Exposed β-strands pose a particular chemical problem: their backbone amides and carbonyls need hydrogen-bond partners, while the side chains between them need neighbours of suitable size and polarity. The target here, a pentapeptide repeat protein from the Terrabacteria group, offers such strands along with adjoining loops, and the binder is a 73-residue miniprotein. All structures and binding effects described here are computed, and only experiments could confirm them.

Target sequence: MLSKDALWNCENVTVYDSFISGEYLGWNSKNLTFVNCIIESLQGLCYIDNLKMKNCQLLNTTLAFEYSTVDVQINGNIDSVINPSGGVIRAEGIDELIMDETKIDPEKTQVITGEIKYAV

Starting binder: LSNMKPELELANEEGSTTLVVEYDEDKEEFTVETDDEKETVLAEDIDEYIFQSGFVRVIITPNGDTFNIEIYG

The predicted pose of the binder on its target:
């Protein structure tokens, strides 16, 4: 089976009004934007410099945003988030939020939700 | 170093397709490909390039020394 490397190493890409499926979505990209998208990506949206998302939904997307700088607005819940580098994450909830202060500065990322479950 | 291509699976209520948008630095060309169609265009000829294949639209425009790529699914 060929590996699909969705939006790896991209620069200045904006995706509108799409349902997107792809493991490791957006890895190593710069200036990557999603508007009105539904995304399913295991370990998706990591290693991104300047990720923007507006009116997006994440399905089955775990360990998201690792080492990414973000400005994202997510409708509904995020399964899990790990070690973002900075920015703002808005969602209705996050089932598991992992911030390891030995690896990142948690104060650089503002998380705005109604419900968060922190991991050890 | 990585030879990974930017490859995407797009879907809507009508169906799904793979999308590839690739830039070849040696030829200075963009290649845009879905499951059904493939086009190649010289980067220097682009003022506004629009690719349409089924429900997928790709728009490529200049932005200084680089390009903006918009994808509609």
């Amino acid at each position: 089976m060929l590996s699909k490397d969705a939006l790896w190493n991209c620069e200045n890409v904006t995706v509108y009004d799409s349902f997107i499926s792809g493991e490791y979505l957006g890895w190593n990209s710069k200036n990557l934007t999603f508007v009105n998208c539904i995304i399913e990506s295991l370990q998706g949206l990591c290693y991104i410099d300047n990720l923007k998302m507006k009116n997006c939904q994440l399905l089955n997307t775990t360990l998201a945003f690792e080492y990414s700088t973000v400005d994202v607005q997510i409708n509904g819940n995020i399964d899990s988030v790990i070690n973002p580098s900075g920015g703002v994450i808005r969602a209705e909830g996050i089932d598991e939020l992992i911030m390891d202060e030995t690896k990142i500065d948690p104060e650089k990322t503002q998380v705005i939700t109604g419900e968060i479950k922190y991991a050890v | 170093l990585s030879n990974m291509k930017p490859e995407l699976e797009l879907a809507n209520e009508e169906g799904s397709t793979t999308l590839v948008v690739e830039y070849d630095e040696d030829k200075e060309e963009f290649t845009v490909e879905t499951d059904d169609e493939k086009e190649t265009v010289l980067a220097e000829d682009i003022d506004e390039y629009i690719f349409q294949s089924g429900f997928v639209r790709v728009i490529i425009t200049p932005n200084g020394d680089t390009f903006n790529i918009e994808i509609y699914g």

At the outset, the binder's first strand runs along target residues including Ala6, Phe19 and Ser21, while its seventh strand pairs with Asn12, Thr14 and Tyr16. Each candidate is made from, and compared with, the working design: the best so far, initially the starting binder.

## Candidate 1: positions 70 and 71

What happens with tyrosine in place of Glu70 and asparagine in place of Ile71? Glu70 rests against target Tyr16, while Ile71 forms backbone hydrogen bonds with Thr14 and Tyr16 and packs against Val15.

Result: A large predicted loss, and the pair is dropped. The model cannot place the binder reliably, so no new contacts can be described. A polar amide beside Val15 may be unfavourable, but the two replacements cannot be judged separately.

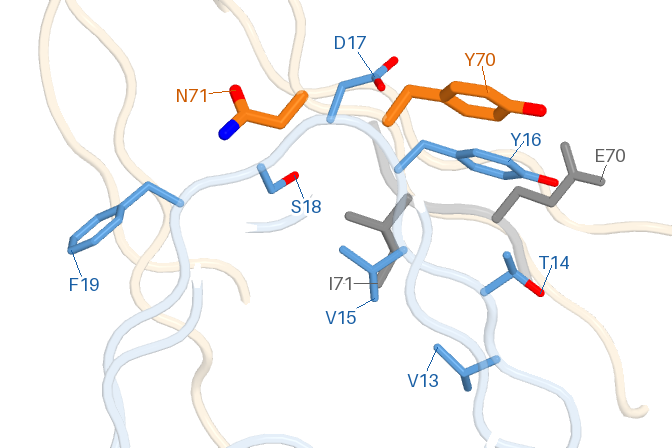
Tyr70 and Asn71 are overlaid on the earlier pose near target Thr14, Val15 and Tyr16, with old side chains gray, new ones orange and target residues blue. Throughout, dashed lines are the polar contacts of just the one model drawn; some don't hold up in repeat predictions, and the text doesn't count them.

## Candidate 2: position 9

Does glutamine in place of Glu9 matter? The glutamate's backbone hydrogen-bonds to that of target Ser21.

Result: Predicted affinity holds level, and Glu9 stays. Glutamine makes the same backbone bond, which presumably has no need of a charged side chain.

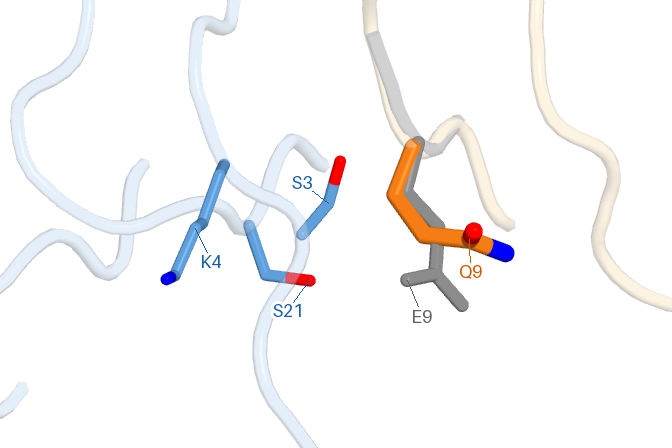
Glutamine in place of Glu9 is shown with target Ser3, Lys4 and Ser21.

## Candidate 3: positions 11 and 18

What about serine in place of Ala11, together with isoleucine in place of Thr18? Ala11 pairs through its backbone with target Phe19; Thr18, on the binder's second strand, has no lasting contact with the target.

Result: Predicted affinity rises sharply, and this becomes the working design. Ser11 keeps the backbone bond and also leans against Phe19, while Ile18 makes no consistent target contact. The added packing could help, or isoleucine could steady the binder's own sheet; this candidate cannot tell which.

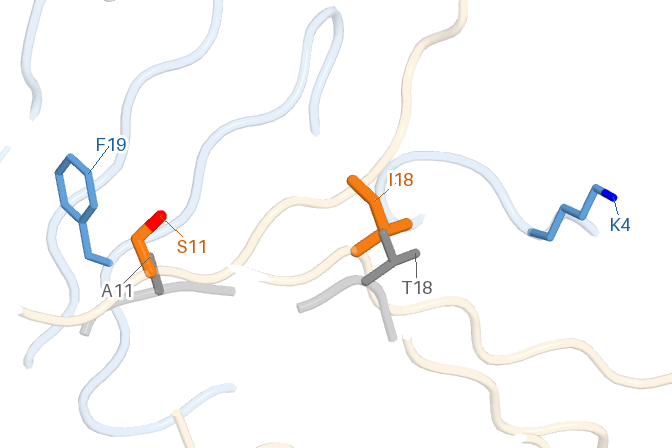
Serine in place of Ala11 and isoleucine in place of Thr18 are shown with target Lys4 and Phe19.

## Candidate 4: positions 16 and 21

How does the binder fare with glycine in place of Ser16 and isoleucine in place of Val21? Both sit on its second strand, without persistent target contacts.

Result: It is less likely to bind, by the model, so neither is kept. Both positions still lack steady contact, and hydrogen bonds actually appear from binder Glu9 to target Ser21 and from binder Phe67 to target Asn12. The contacts do not explain the loss, though glycine might loosen the strand.

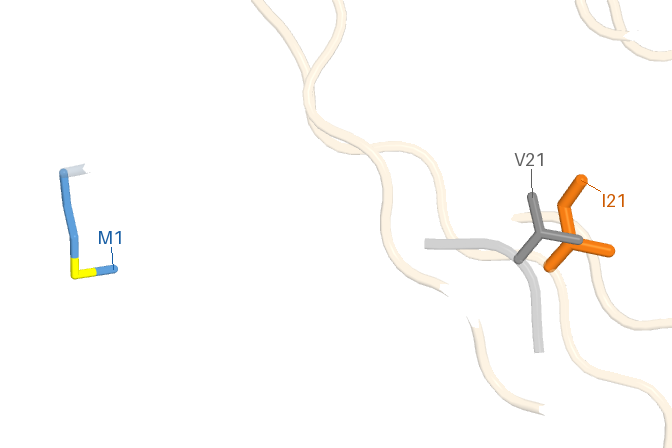
Isoleucine in place of Val21 is shown with target Met1.

## Candidate 5: position 6

What does phenylalanine in place of Pro6 do? In the working design, this first-strand proline lies against target Trp8.

Result: A predicted gain, and Phe6 is carried forward. The ring packs against target Leu7, Cys10 and Val13. Nearby, binder Glu7 gains a backbone bond with Leu7, and binder Leu8 reaches Val15. The larger side chain probably covers this nonpolar patch better, and removing proline may let the strand pair more easily.

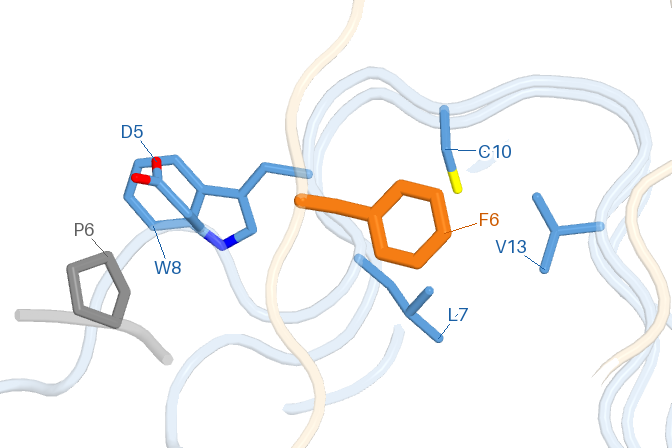
Phenylalanine in place of Pro6 is shown with target Leu7, Trp8, Cys10 and Val13, the old binder overlaid on the new pose.

## Candidate 6: position 73

What follows from asparagine in place of Gly73? This C-terminal glycine uses its backbone to hydrogen-bond with target Tyr16 and Ser18.

Result: Predicted affinity falls, and glycine stays. Asn73 touches Ser18 but makes neither bond. The binder also loses Glu9's backbone bond to Ser21 and Ser11's packing against Phe19. The added side chain seems to shift the terminus and disturb the first strand too.

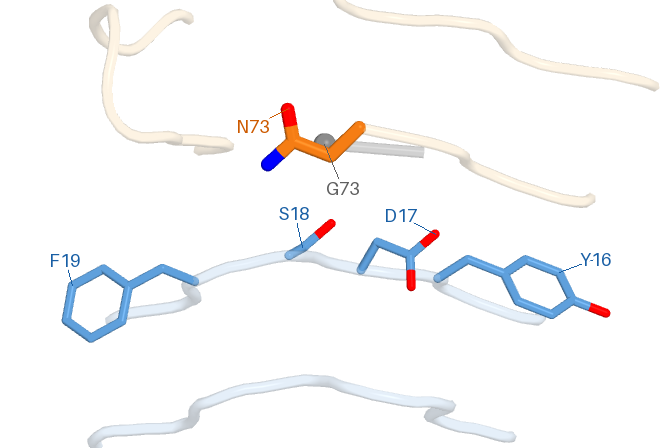
Asparagine in place of Gly73 is shown with target Tyr16, Asp17, Ser18 and Phe19.

## Candidate 7: position 73

And methionine in place of Gly73? This puts a flexible, nonpolar side chain where glycine bonds to target Tyr16 and Ser18.

Result: This candidate is less likely to bind, by the model, and is set aside. Met73 rests on Ser18 without either hydrogen bond. The same first-strand contacts disappear, as does binder Leu8's contact with Val15. Since polar and nonpolar replacements behave alike, the likely cause is bulk or the loss of glycine's backbone freedom.

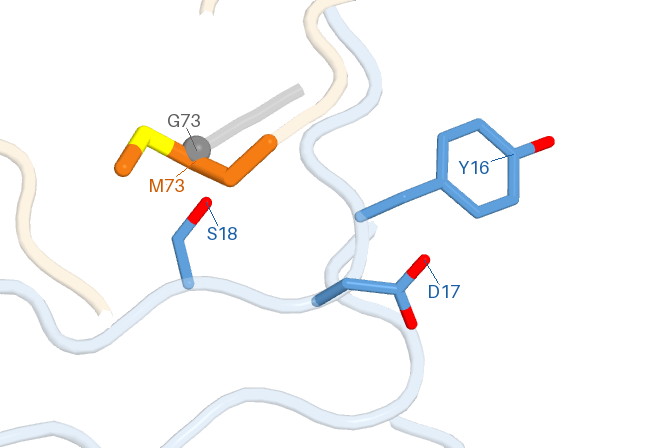
Methionine in place of Gly73 is shown with target Tyr16, Asp17 and Ser18.

## Candidate 8: position 71

What is the effect of arginine in place of Ile71? The isoleucine sits against target Val15, between its backbone bonds to Thr14 and Tyr16.

Result: Predicted affinity falls steeply, so Ile71 remains. No dependable bound arrangement emerges. A long, charged side chain probably suits the nonpolar Val15 surface poorly, which also makes Asn71 a plausible cause of the first candidate's loss.

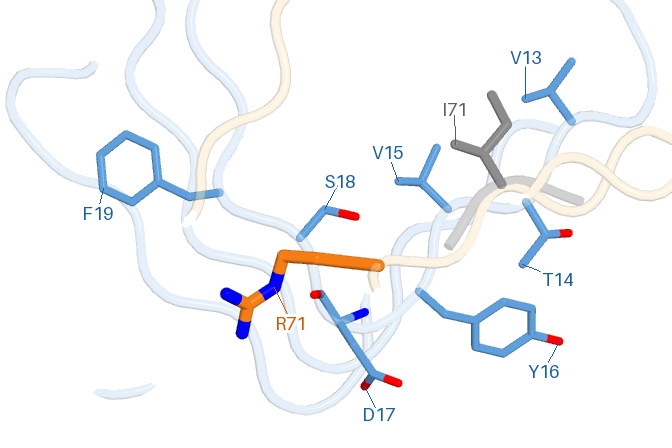
Arginine in place of Ile71 is overlaid on the earlier pose near target Thr14, Val15 and Tyr16.

## Candidate 9: position 68

Does aspartate in place of Asn68 make a difference? This seventh-strand asparagine only grazes target Asn12.

Result: The model sees essentially no change, and Asn68 is retained. Aspartate brushes Asn12 just as lightly, so the position seems too peripheral for the added charge to count.

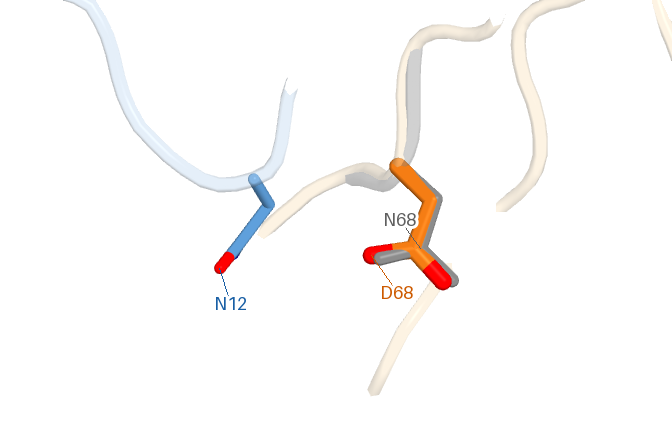
Aspartate in place of Asn68 is shown with target Asn12.

## Candidate 10: position 71

How does methionine in place of Ile71 compare? Both are nonpolar, and the branched isoleucine packs against target Val15 while its backbone pairs with Thr14 and Tyr16.

Result: A predicted loss, milder than with arginine, leaves isoleucine in the working design. Met71 preserves both backbone pairings but loses the Val15 contact. Being nonpolar is apparently not enough: isoleucine's compact shape and preference for β-strands probably matter too.

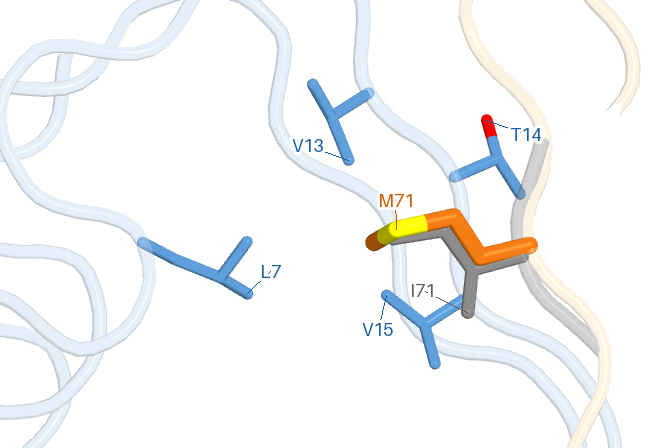
Methionine in place of Ile71 is shown with target Leu7, Val13, Thr14 and Val15.

## Candidate 11: position 69

What comes of phenylalanine in place of Ile69? This isoleucine makes backbone bonds with target Asn12 and Thr14 and lies against Val13.

Result: The binder is more likely to bind, by the model, and Phe69 joins the working design. It keeps the same partners, while binder Met4 loses its contact with target Cys10. The broader ring may cover Val13 more fully, though no new contact accounts for the gain.

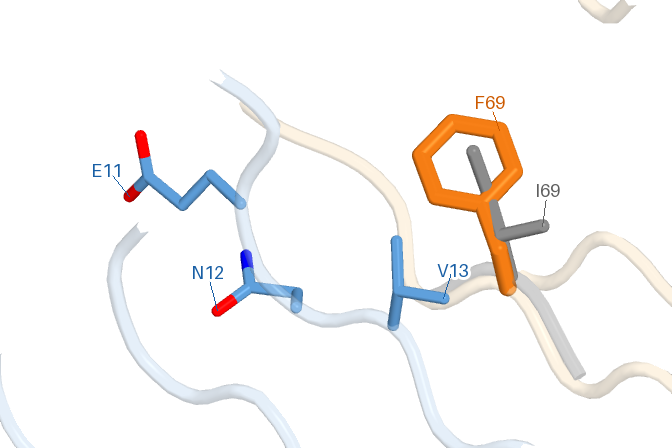
Phenylalanine in place of Ile69 is shown with target Glu11, Asn12 and Val13.

## Candidate 12: position 70

What changes with aspartate in place of Glu70? The glutamate lies against target Tyr16.

Result: Predicted affinity is about the same, and Glu70 stays. The shorter acid keeps the packing and adds a hydrogen bond to Tyr16. That bond may merely replace one with water, giving little net benefit.

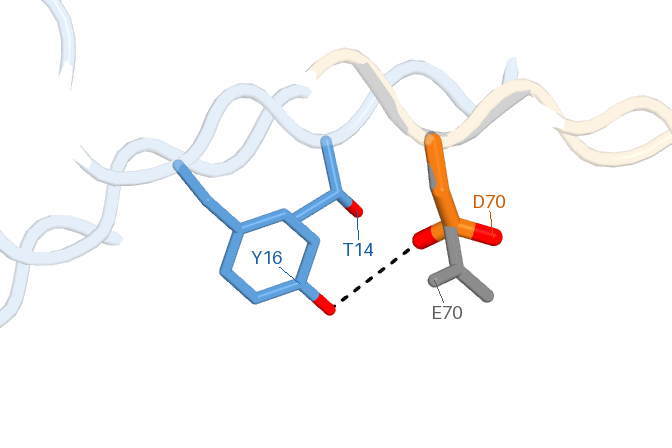
Aspartate in place of Glu70 is shown with target Thr14 and Tyr16.

## Candidate 13: position 9

What about leucine in place of Glu9? In the current working design, the glutamate hydrogen-bonds to the backbone of target Ser3.

Result: Neither a predicted gain nor a loss, so the replacement is not adopted. Leucine gives up that bond and only skims target Met1, Ser3, Phe19, Ile20 and Ser21. Together with the glutamine result, this suggests a tolerant position.

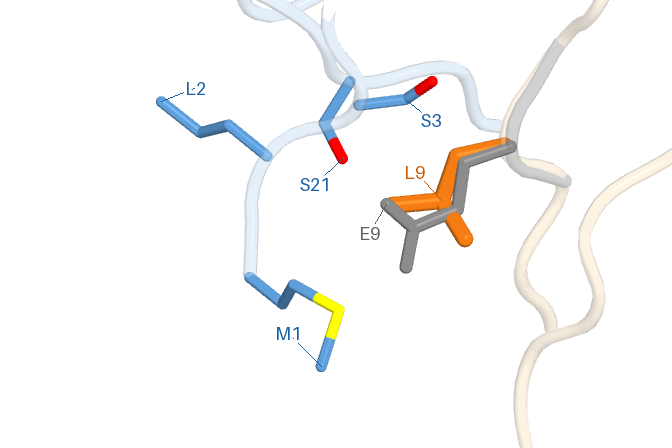
Leucine in place of Glu9 is shown with target Met1, Leu2, Ser3 and Ser21.

## Candidate 14: positions 10 and 67

How do tyrosine in place of Leu10 and leucine in place of Phe67 work together? Leu10 lightly touches target Ser18, Phe19 and Ile20, and Phe67's backbone hydrogen-bonds to Asn12.

Result: The pair is far less likely to bind, by the model, and is discarded. Leu67 keeps the Asn12 bond and Tyr10 presses against Ser18, but binder Ser11 loses its backbone pairing with Phe19. Tyrosine may push the strands apart, although removing the ring at 67 could also contribute.

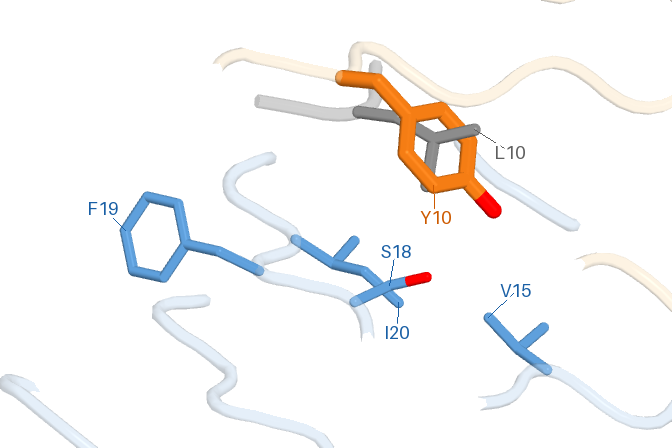
Tyrosine in place of Leu10 is shown with target Val15, Ser18, Phe19 and Ile20.

## Candidate 15: position 11

What happens with alanine in place of Ser11, restoring the starting residue? The serine now engages target Phe19 through its backbone bond alone.

Result: Predicted affinity barely moves, and Ser11 is kept. Alanine makes the same bond, so the hydroxyl appears dispensable. This points to Ile18 as the likelier source of the third candidate's gain, though the binder has changed elsewhere since then.

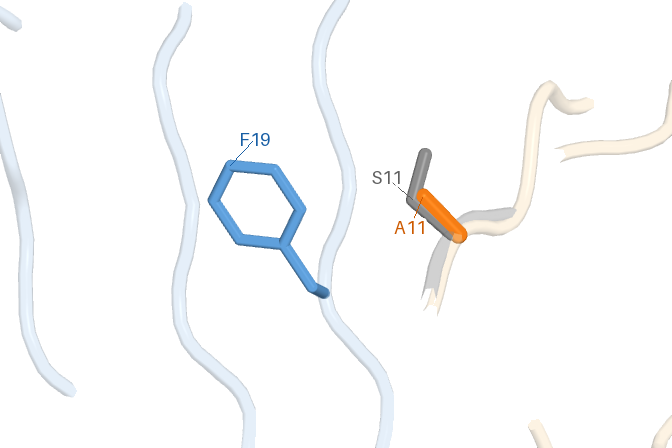
Alanine in place of Ser11 is shown with target Phe19.

## Candidate 16: positions 67 and 73

What follows from serine in place of Phe67 and arginine in place of Gly73? Phe67's backbone bonds to target Asn12, and Gly73's to Tyr16 and Ser18.

Result: A large predicted loss leaves the working design unchanged. Ser67 retains the Asn12 bond, while Arg73 lies against Ser18 and forfeits both of glycine's bonds. That echoes the other replacements at 73, but Ser67 may share the responsibility.

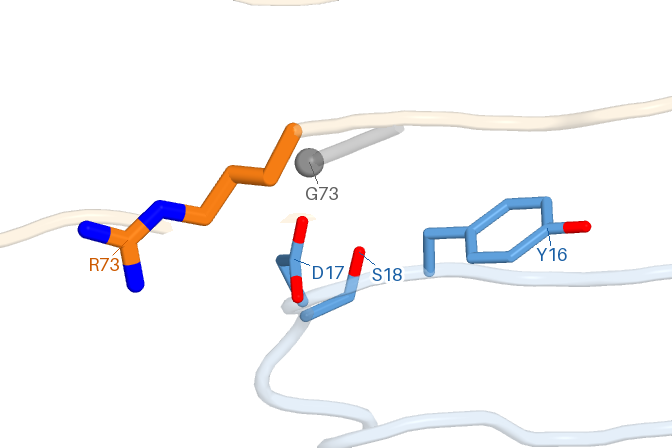
Arginine in place of Gly73 is shown with target Tyr16, Asp17 and Ser18.

## What the target asks of a binder

The best design overall is the eleventh candidate, which differs from the start by Phe6, Ser11, Ile18 and Phe69. Its predicted binding is much stronger, and its interface is modelled with confidence.

Final binder: LSNMKFELELSNEEGSTILVVEYDEDKEEFTVETDDEKETVLAEDIDEYIFQSGFVRVIITPNGDTFNFEIYG

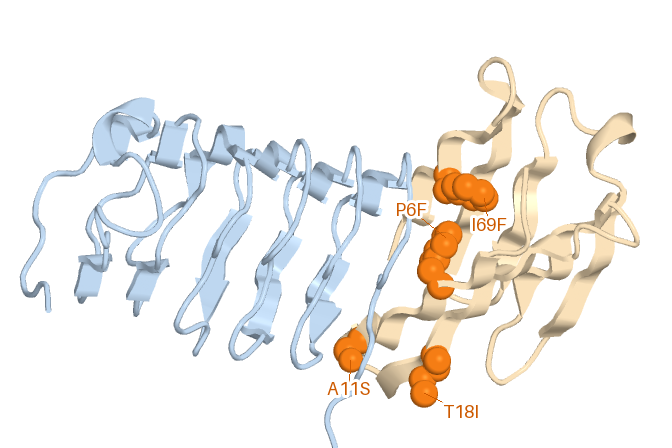
The whole final complex shows the target in pale blue, the binder in pale orange and the side chains that differ from the start as orange spheres.

The predictions favor two binder strands held by backbone hydrogen bonds: positions 7 and 11 to target Leu7 and Phe19, and positions 67, 69, 71 and 73 to the stretch from Asn12 to Ser18. Nonpolar side chains complete the fit, with phenylalanine at 6 over Leu7, Cys10 and Val13, phenylalanine at 69 on Val13, and isoleucine at 71 on Val15. Binder Leu8 and Tyr72 also pack against the target but are never varied. Isoleucine at 18 seems to help indirectly.

Positions 9, 11, 68 and 70 tolerate the single replacements tried. The model disfavors charged or flexible residues at 71 and bulky substitutes for Gly73. Leu10 and Phe67 are best left alone, although their replacements appear only in pairs. Above all, the predictions favor side chains that cover the target's nonpolar surface while leaving the backbone pairing intact.